# An antibody Fv against a BON domain-containing protein

Target, a BON domain-containing protein from Chloroflexota (possibly one domain of it): MFYQIKIEGHLSPLWEIEFEGLTITLEDSGETLLTGPVVDQAALHGLLKKIRDLGLPLVSAARLRPDQSEDSE

Starting antibody Fv: VH: EVQLVESGGGLVQPGGSLRLSCAASGFSINELPIHWVRQAPGKGLEWVAATLIRRDASTYADSVKGRFTISADTSKNTAYLQMNSLRAEDTAVYYCARESSPSMNALGYWGQGTLVTVSS VL: DIQMTQSPSSLSASVGDRVTITCRASQSIGLYLAWYQQKPGKAPKLLIYSVSFLQSGVPSRFSGSRSGTDFTLTISSLQPEDFATYYCQQSLNGFTFGQGTKVEIK

The two are predicted to dock like this:
């Protein structure tokens, strides 16, 4: 499954090792997008816990599922 | 209060070794990247190295790669810069610095520096 | 290595002047650029991160902008405390500084 996680601020490249398998994109709005595959809910919770433990301000987390995104519960 | 205090500078001969310390207070060095930046007398700033201690992940400027090594003792909240095979061009004030936060990707906290002189 | 070419190397200005300092990156660095101020005998102080975001406590007369690989620090109305040396730094790869720009009182 693909997720897009947005955090406030711009991550330095030194943090990329913490987020292996995710693409890091810096936005002009002052936010960072972490985009990529998350294999299951346990992996998602682990990633969100890492973000919290690193003190990264979470803005949003969204599942990217173009064929099912708006019909999923 | 966040503080960084460098120590261990001094006079050393070319080819010698020296270890610098960066003692941190007000935060754990395991939390945020630590950088070393140097400034030769009368010259500009030169980035030397950085580490994310919790992942033992370090990167070095080409000018020091293979000669300088970052390490840490988290029980003392202290990072180290081991400098080997020193050259005259390594003469500088050495600063340690910390990123402001993971999300600011810039050096918001600096020590006062320690002078290293490499001279015969 | 990503090289940062800073210009001018020095300038003289009067209080109240508008001052601009430029850094050029040798390749695209996106938004991975910061500006620092340094006074003699002191450690550098962060002014701007990510091209245009002011560090807390930095006066609004400081601003940053980008056009392609050219980055500009602007001081809209120079104050007596602004006489210092200014450095840019890229943080995409290798964390390289520019050579510095010394701003002196005329």
């Amino acid at each position: 499954m693909f997720y897009q996680i947005k955090i406030e601020g711009h991550l330095s490249p030194l943090w990329e090792i913490e987020f292996e398998g995710l693409t890091i994109t810096l936005e002009d709005s002052g936010e960072t997008l972490l985009t990529g595959p998350v294999v299951d809910q346990a992996a998602l919770h682990g990633l969100l816990k890492k973000i919290r433990d690193l003190g990264l301000p979470l803005v949003s987390a969204a599942r990217l599922r173009p064929d099912q995104s708006e019909d999923s519960e | 209060e966040v503080q960084l205090v460098e120590s261990g500078g001094g006079l050393v001969q070319p080819g010698g070794s020296l270890r610098l310390s960066c003692a941190a207070s007000g935060f754990s060095i395991n939390e945020l990247p630590i950088h070393w930046v140097r400034q030769a007398p009368g010259k500009g700033l030169e980035w030397v190295a950085a580490t994310l201690i919790r992942r033992d992940a370090s990167t070095y400027a080409d000018s020091v790669k293979g000669r300088f090594t970052i390490s840490a003792d988290t029980s003392k909240n202290t990072a180290y810069l081991q400098m080997n095979s020193l050259r005259a061009e390594d003469t500088a004030v050495y600063y340690c610095a910390r990123e402001s936060s993971p999300s600011m990707n810039a050096l918001g906290y600096w020590g006062q520096g320690t002078l290293v002189t490499v001279s015969s | 290595d990503i090289q940062m070419t800073q210009s001018p190397s020095s300038l003289s200005a009067s209080v109240g002047d508008r001052v601009t300092i430029t850094c050029r990156a040798s390749q695209s660095i996106g938004l991975y650029l910061a500006w620092y101020q340094q006074k003699p005998g002191k450690a550098p102080k962060l002014l701007i991160y990510s091209v245009s975001f002011l560090q807390s406590g930095v006066p609004s007369r400081f601003s940053g902008s980008r056009s392609g690989t050219d980055f500009t620090l602007t001081i809209s109305s120079l104050q007596p405390e602004d006489f210092a040396t200014y450095y840019c730094q890229q943080s995409l790869n290798g964390f390289t500084f520019g050579q510095g720009t010394k701003v002196e009182i005329k």

The site includes the target's H10–S12 loop, helical residues from P13 to E18, a strand and loop around L26–G30, and the stretch from K50 to P57. Binder residues are marked HC (heavy chain) or LC (light chain) and numbered sequentially along each chain, not by an antibody scheme. Unmarked residues belong to the target.

Structures and outcomes are computed, not measured: each change in binding reflects how a model rates the interface it predicts. Every variant is built on, and compared with, the best design so far, called the working design.

## The heavy-chain loops

Q: What does HC P33->F do in CDR-H1?

A: The predicted effect is positive, and this variant becomes the working design. Both proline and phenylalanine rest against L14 and W15, but the larger aromatic ring probably covers that hydrophobic patch better. Elsewhere, HC R55 moves away from the like-charged K50 and stops packing on E18, and HC M104 loses its backbone hydrogen bond with H10.

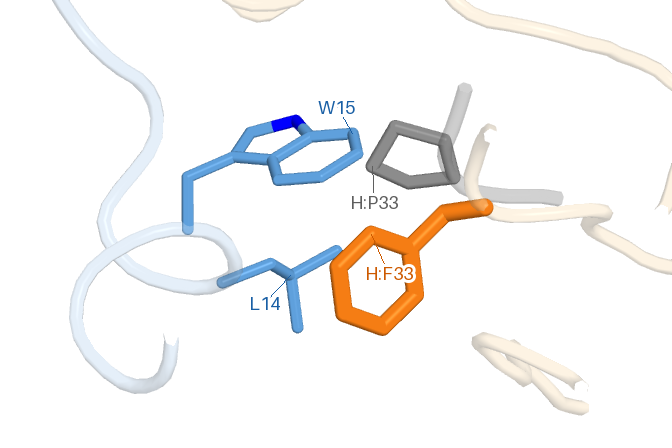
HC P33->F beside L14 and W15, with the old side chain gray, the new one orange and target residues blue. Each close-up shows one of several predicted models, with close polar atoms joined by dashes; the text counts only contacts that most of the models share.

Q: How does HC N105->T fare in CDR-H3?

A: The prediction is essentially unchanged, so asparagine stays. It hydrogen-bonds to the H10 backbone and sits against S12. Threonine gives up the bond but lies along H10, L11 and S12, apparently an even trade.

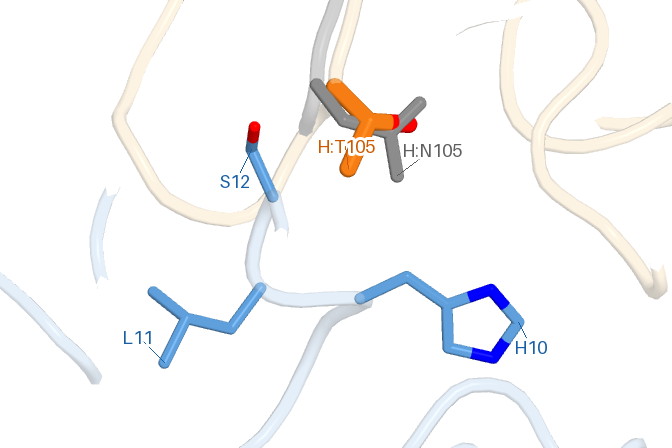
HC N105->T with H10, L11 and S12.

Q: What happens with HC L52->M/M104->T, in CDR-H2 and CDR-H3?

A: The variant scores below the working design and is dropped. Methionine at HC 52 keeps leucine's contact with W15 and also reaches E18. At HC 104, old and new residues alike only graze H10. These contacts do not explain the loss, and either substitution could be responsible.

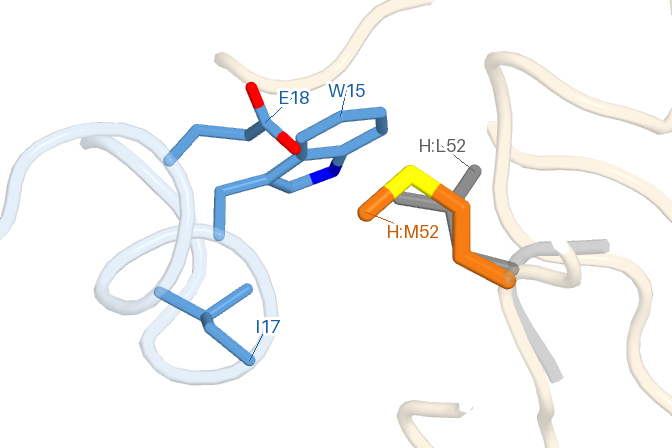
HC L52->M with W15, I17 and E18.

Q: And HC S101->Y/N105->D, both in CDR-H3?

A: This is a predicted gain, and both substitutions are carried forward. Serine at HC 101 has no steady contact, while tyrosine brushes L54. Aspartate at HC 105 stays against S12 but lacks asparagine's hydrogen bond to the H10 backbone. Other contacts shift too: HC L52 and HC R55 settle against E18, while HC P102 leaves W15. The loop may be seating differently, but neither substitution can be credited alone.

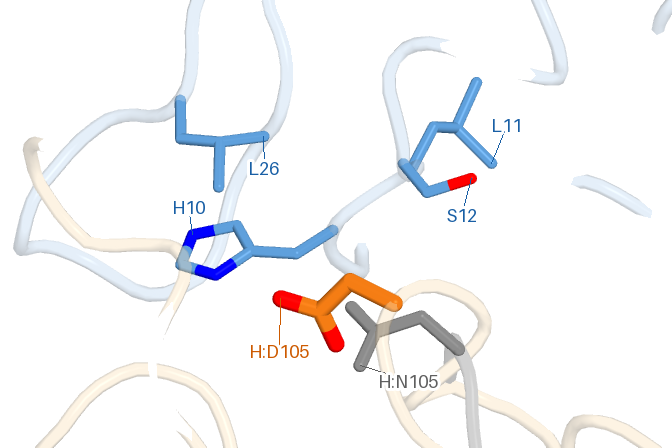
HC N105->D with H10, L11, S12 and L26.

Q: What comes of HC P102->T, in the same loop?

A: A predicted loss, so proline is kept. Both residues make only glancing contact with G9 and H10, which leaves the result unexplained by contacts. Proline's ring restricts the backbone, and it may help hold CDR-H3 in shape.

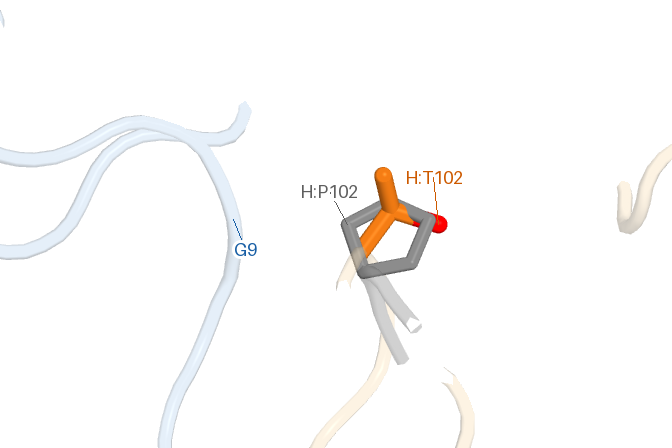
HC P102->T near G9.

## CDR-L1 and the heavy-chain loops

Q: What is the effect of LC Y32->T in CDR-L1?

A: It is strongly negative in the prediction, and the variant is set aside. Tyrosine hydrogen-bonds to the L11 backbone and lies against S12, P13 and L26. Threonine scarcely reaches L26 and loses the rest. It also has a hydroxyl, but evidently on too short a side chain to do the same job.

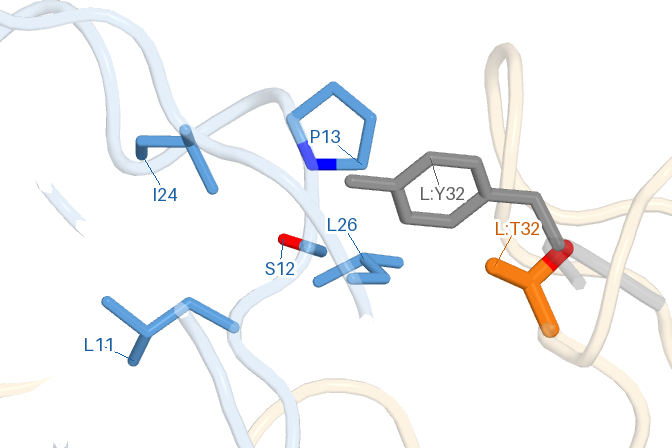
LC Y32->T with L11, S12, P13, I24 and L26.

Q: How does HC P102->Y compare?

A: It scores below the working design, which keeps its proline. Where proline skims G9 and H10, tyrosine packs against E8, G9, L56 and P57 and forms a backbone hydrogen bond with H10. More contact is not enough here, which fits the idea that proline matters for the loop's shape.

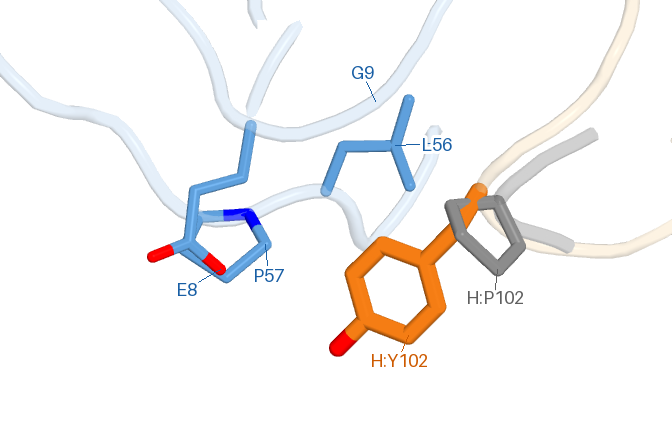
HC P102->Y with E8, G9, L56 and P57.

Q: What follows from HC E99->L, at the base of CDR-H3?

A: A large predicted loss, so glutamate stays. It both touches W15 and hydrogen-bonds to it, presumably accepting from the indole NH. Leucine preserves the touch but cannot make the bond. HC L32 and HC L52 also lose hold of W15, suggesting that this polar contact helps position the tryptophan among its neighbors.

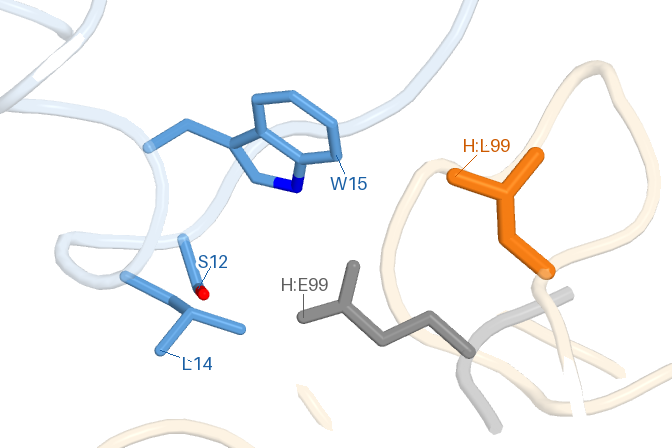
HC E99->L with S12, L14 and W15.

Q: What about LC Y32->V?

A: This variant scores far below the working design and is discarded. Like threonine, valine only brushes L26, giving up the L11 hydrogen bond and the packing on S12 and P13. A small polar residue and a small nonpolar one fare alike, so tyrosine's reach is probably what both lack.

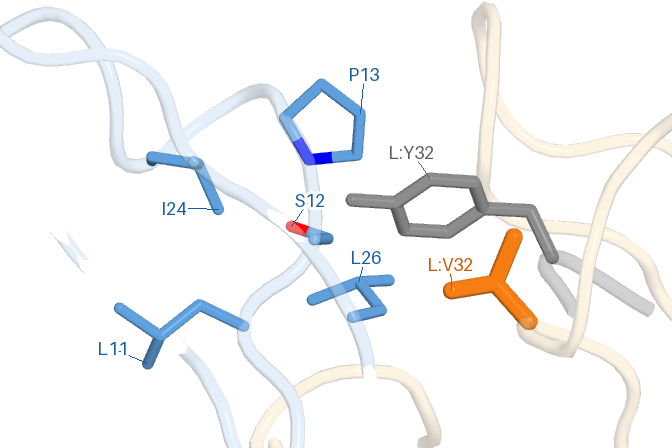
LC Y32->V with L11, S12, P13, I24 and L26.

Q: Where does HC P102->S land?

A: Below the working design, so it is not adopted. Serine has the same faint contact with G9 and H10 as proline. Threonine, tyrosine and serine differ widely in size, yet all free the backbone, making lost rigidity a plausible common cause.

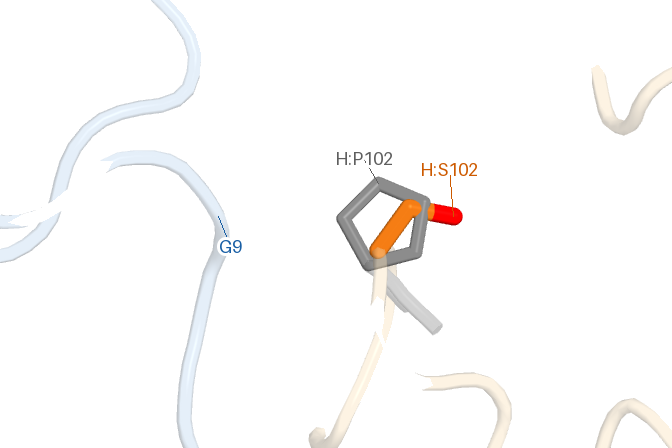
HC P102->S near G9.

Q: What does HC T59->I/E99->Y do, in CDR-H2 and CDR-H3?

A: The predicted effect is negative, and neither substitution is kept. Isoleucine at HC 59 packs against L14, which threonine hardly meets. Tyrosine at HC 99 touches W15 without glutamate's hydrogen bond, and HC L52 again loses W15. The resemblance to the leucine variant points to HC 99, though this pair does not isolate it.

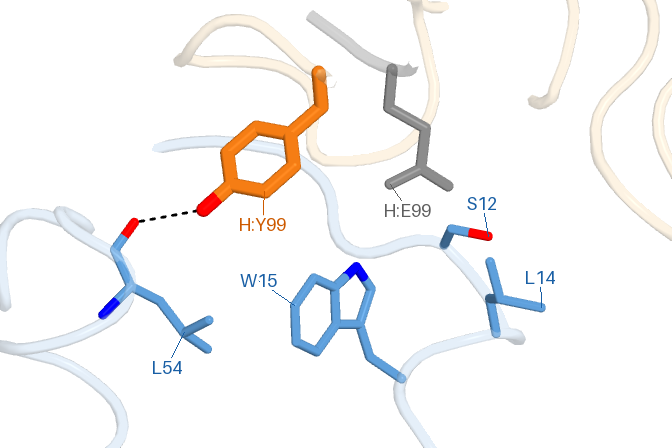
HC E99->Y with S12, L14, W15 and L54.

## CDR-L2, CDR-L3 and CDR-H3

Q: How does LC L92->W fare in CDR-L3?

A: It scores level with the working design, and leucine remains. Tryptophan rests against P13, which leucine only grazes. Elsewhere HC Y101 gains contact with E8 and P57, while HC M104 loses L56. Aromatic rings often pair well with proline, but here no net benefit appears.

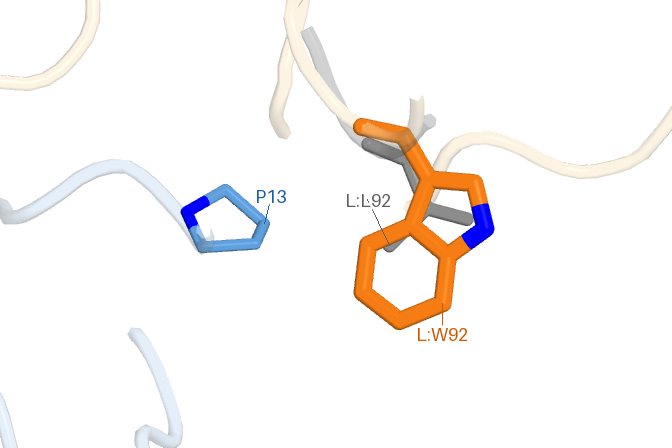
LC L92->W beside P13.

Q: What is the result of HC D105->E?

A: The predicted effect is neutral, so aspartate is retained. The longer glutamate keeps the negative charge and the S12 contact, and also reaches H10. Together with the earlier threonine result, this suggests that HC 105 tolerates some variety among polar residues.

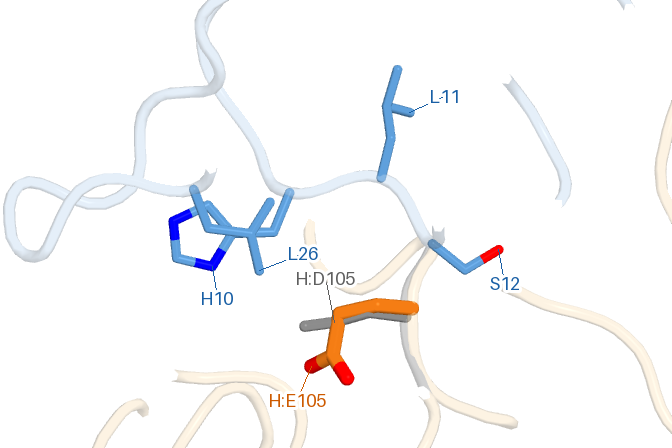
HC D105->E with H10, L11, S12 and L26.

Q: What happens with HC M104->V?

A: The predicted loss is large, and the variant is dropped. In the current working design, methionine packs against L11, W15 and L56 while its backbone hydrogen-bonds with H10 and S12. Valine retains only a light touch on H10. Short and branched near the backbone, it probably cannot reach the hydrophobic residues and may also disturb the backbone pairing.

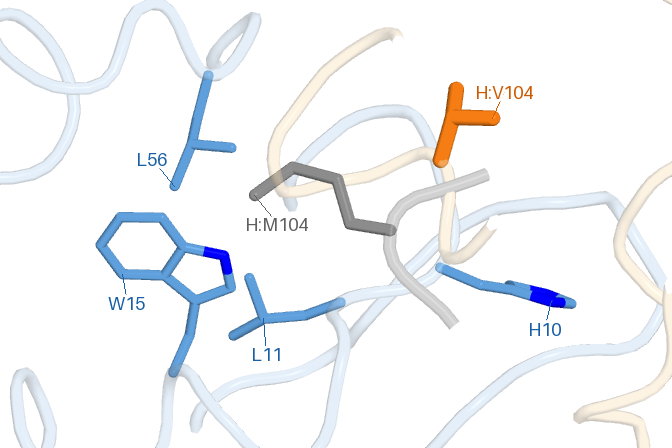
HC M104->V with H10, L11, W15 and L56.

Q: And LC S50->D/F95->Y, in CDR-L2 and CDR-L3?

A: The pair scores far below the working design and is not carried forward. Aspartate at LC 50 keeps serine's packing and hydrogen bond with H10. Tyrosine at LC 95 stays on L14 and adds a hydrogen bond to S12, while HC M104 loses L56. These changes do not clearly account for so large a drop. Extra negative charge near an acid-rich site, or the cost of burying a hydroxyl, could contribute, but the substitutions are not tested separately.

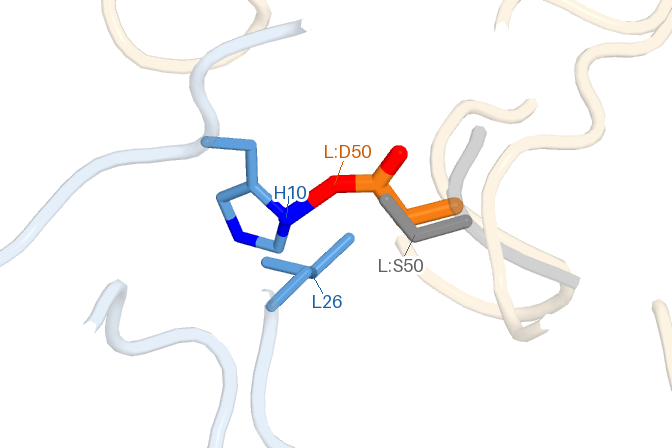
LC S50->D with H10 and L26.

Q: What does HC M104->R do?

A: It brings a predicted gain and becomes the working design. Arginine preserves methionine's packing on L11, W15 and L56 and the backbone bonds with H10 and S12, and adds a hydrogen bond to the L54 backbone. Its long aliphatic stem seems to stand in for methionine while its polar tip finds a further partner. Valine and threonine offer no such reach. Nearby, HC Y101 picks up P57 and HC P102 picks up E8.

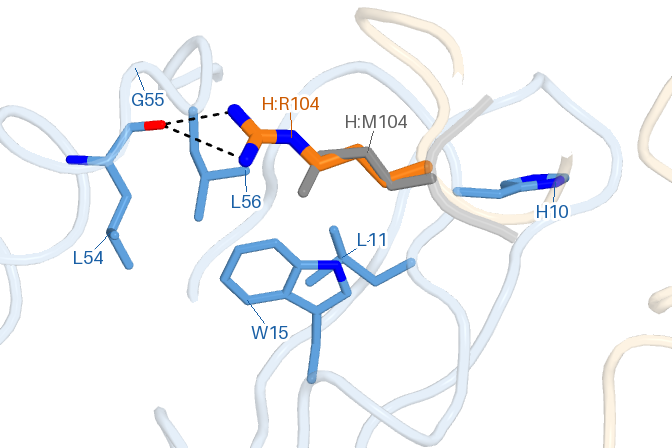
HC M104->R with H10, L11, W15, L54, G55 and L56.

Q: How does LC S91->L/L92->Y turn out in CDR-L3?

A: The predicted effect is negative, so the working design stands. Serine at LC 91 lightly touches S12 and P13, and leucine there brushes only P13. Tyrosine at LC 92 grazes P13 just as the old leucine does. The added bulk buys no firm contact, but the cause of the loss is unclear.

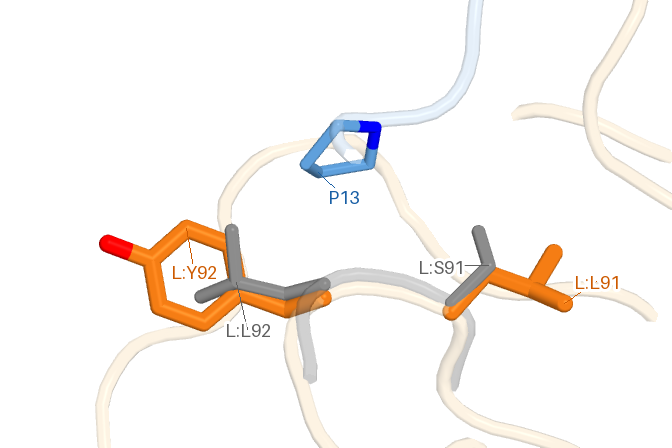
LC S91->L/L92->Y beside P13.

## What this target wants

The best design carries HC P33->F/S101->Y/M104->R/N105->D on an unchanged light chain. It scores far above the start, and its interface is predicted with confidence.

Final sequences: VH: EVQLVESGGGLVQPGGSLRLSCAASGFSINELFIHWVRQAPGKGLEWVAATLIRRDASTYADSVKGRFTISADTSKNTAYLQMNSLRAEDTAVYYCARESYPSRDALGYWGQGTLVTVSS VL: DIQMTQSPSSLSASVGDRVTITCRASQSIGLYLAWYQQKPGKAPKLLIYSVSFLQSGVPSRFSGSRSGTDFTLTISSLQPEDFATYYCQQSLNGFTFGQGTKVEIK

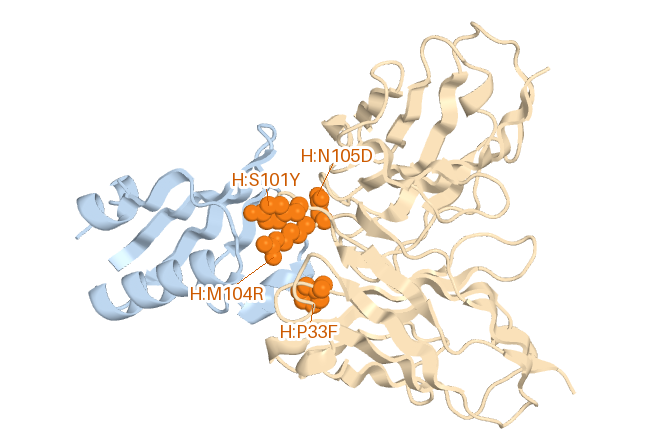
The whole final complex, with the target pale blue, the binder pale orange and side chains that differ from the start as orange spheres.

The predictions favor a binder that surrounds W15 and hydrogen-bonds to the backbone of the H10–S12 loop. HC 104 does both and needs a long side chain, with arginine preferred because it apparently also reaches the L54 backbone. HC 99 favors glutamate, which hydrogen-bonds to W15, and HC 33 favors an aromatic ring over L14 and W15. LC 32 favors tyrosine, long enough to bond to the L11 backbone while covering P13 and L26.

HC 102 does best as proline, probably for loop shape. HC Y101 and HC D105 are favored as a pair, while HC 105 and LC 92 allow some variation. The salt bridges from HC R54 and HC R55 to E18 appear in both the starting and final models, but no variant tests them.

The predictions argue against short side chains at LC 32 or HC 104, giving up the hydrogen bond at HC 99, replacing HC P102, and combining LC S50->D/F95->Y. They also give no reason to add bulk merely for more contact.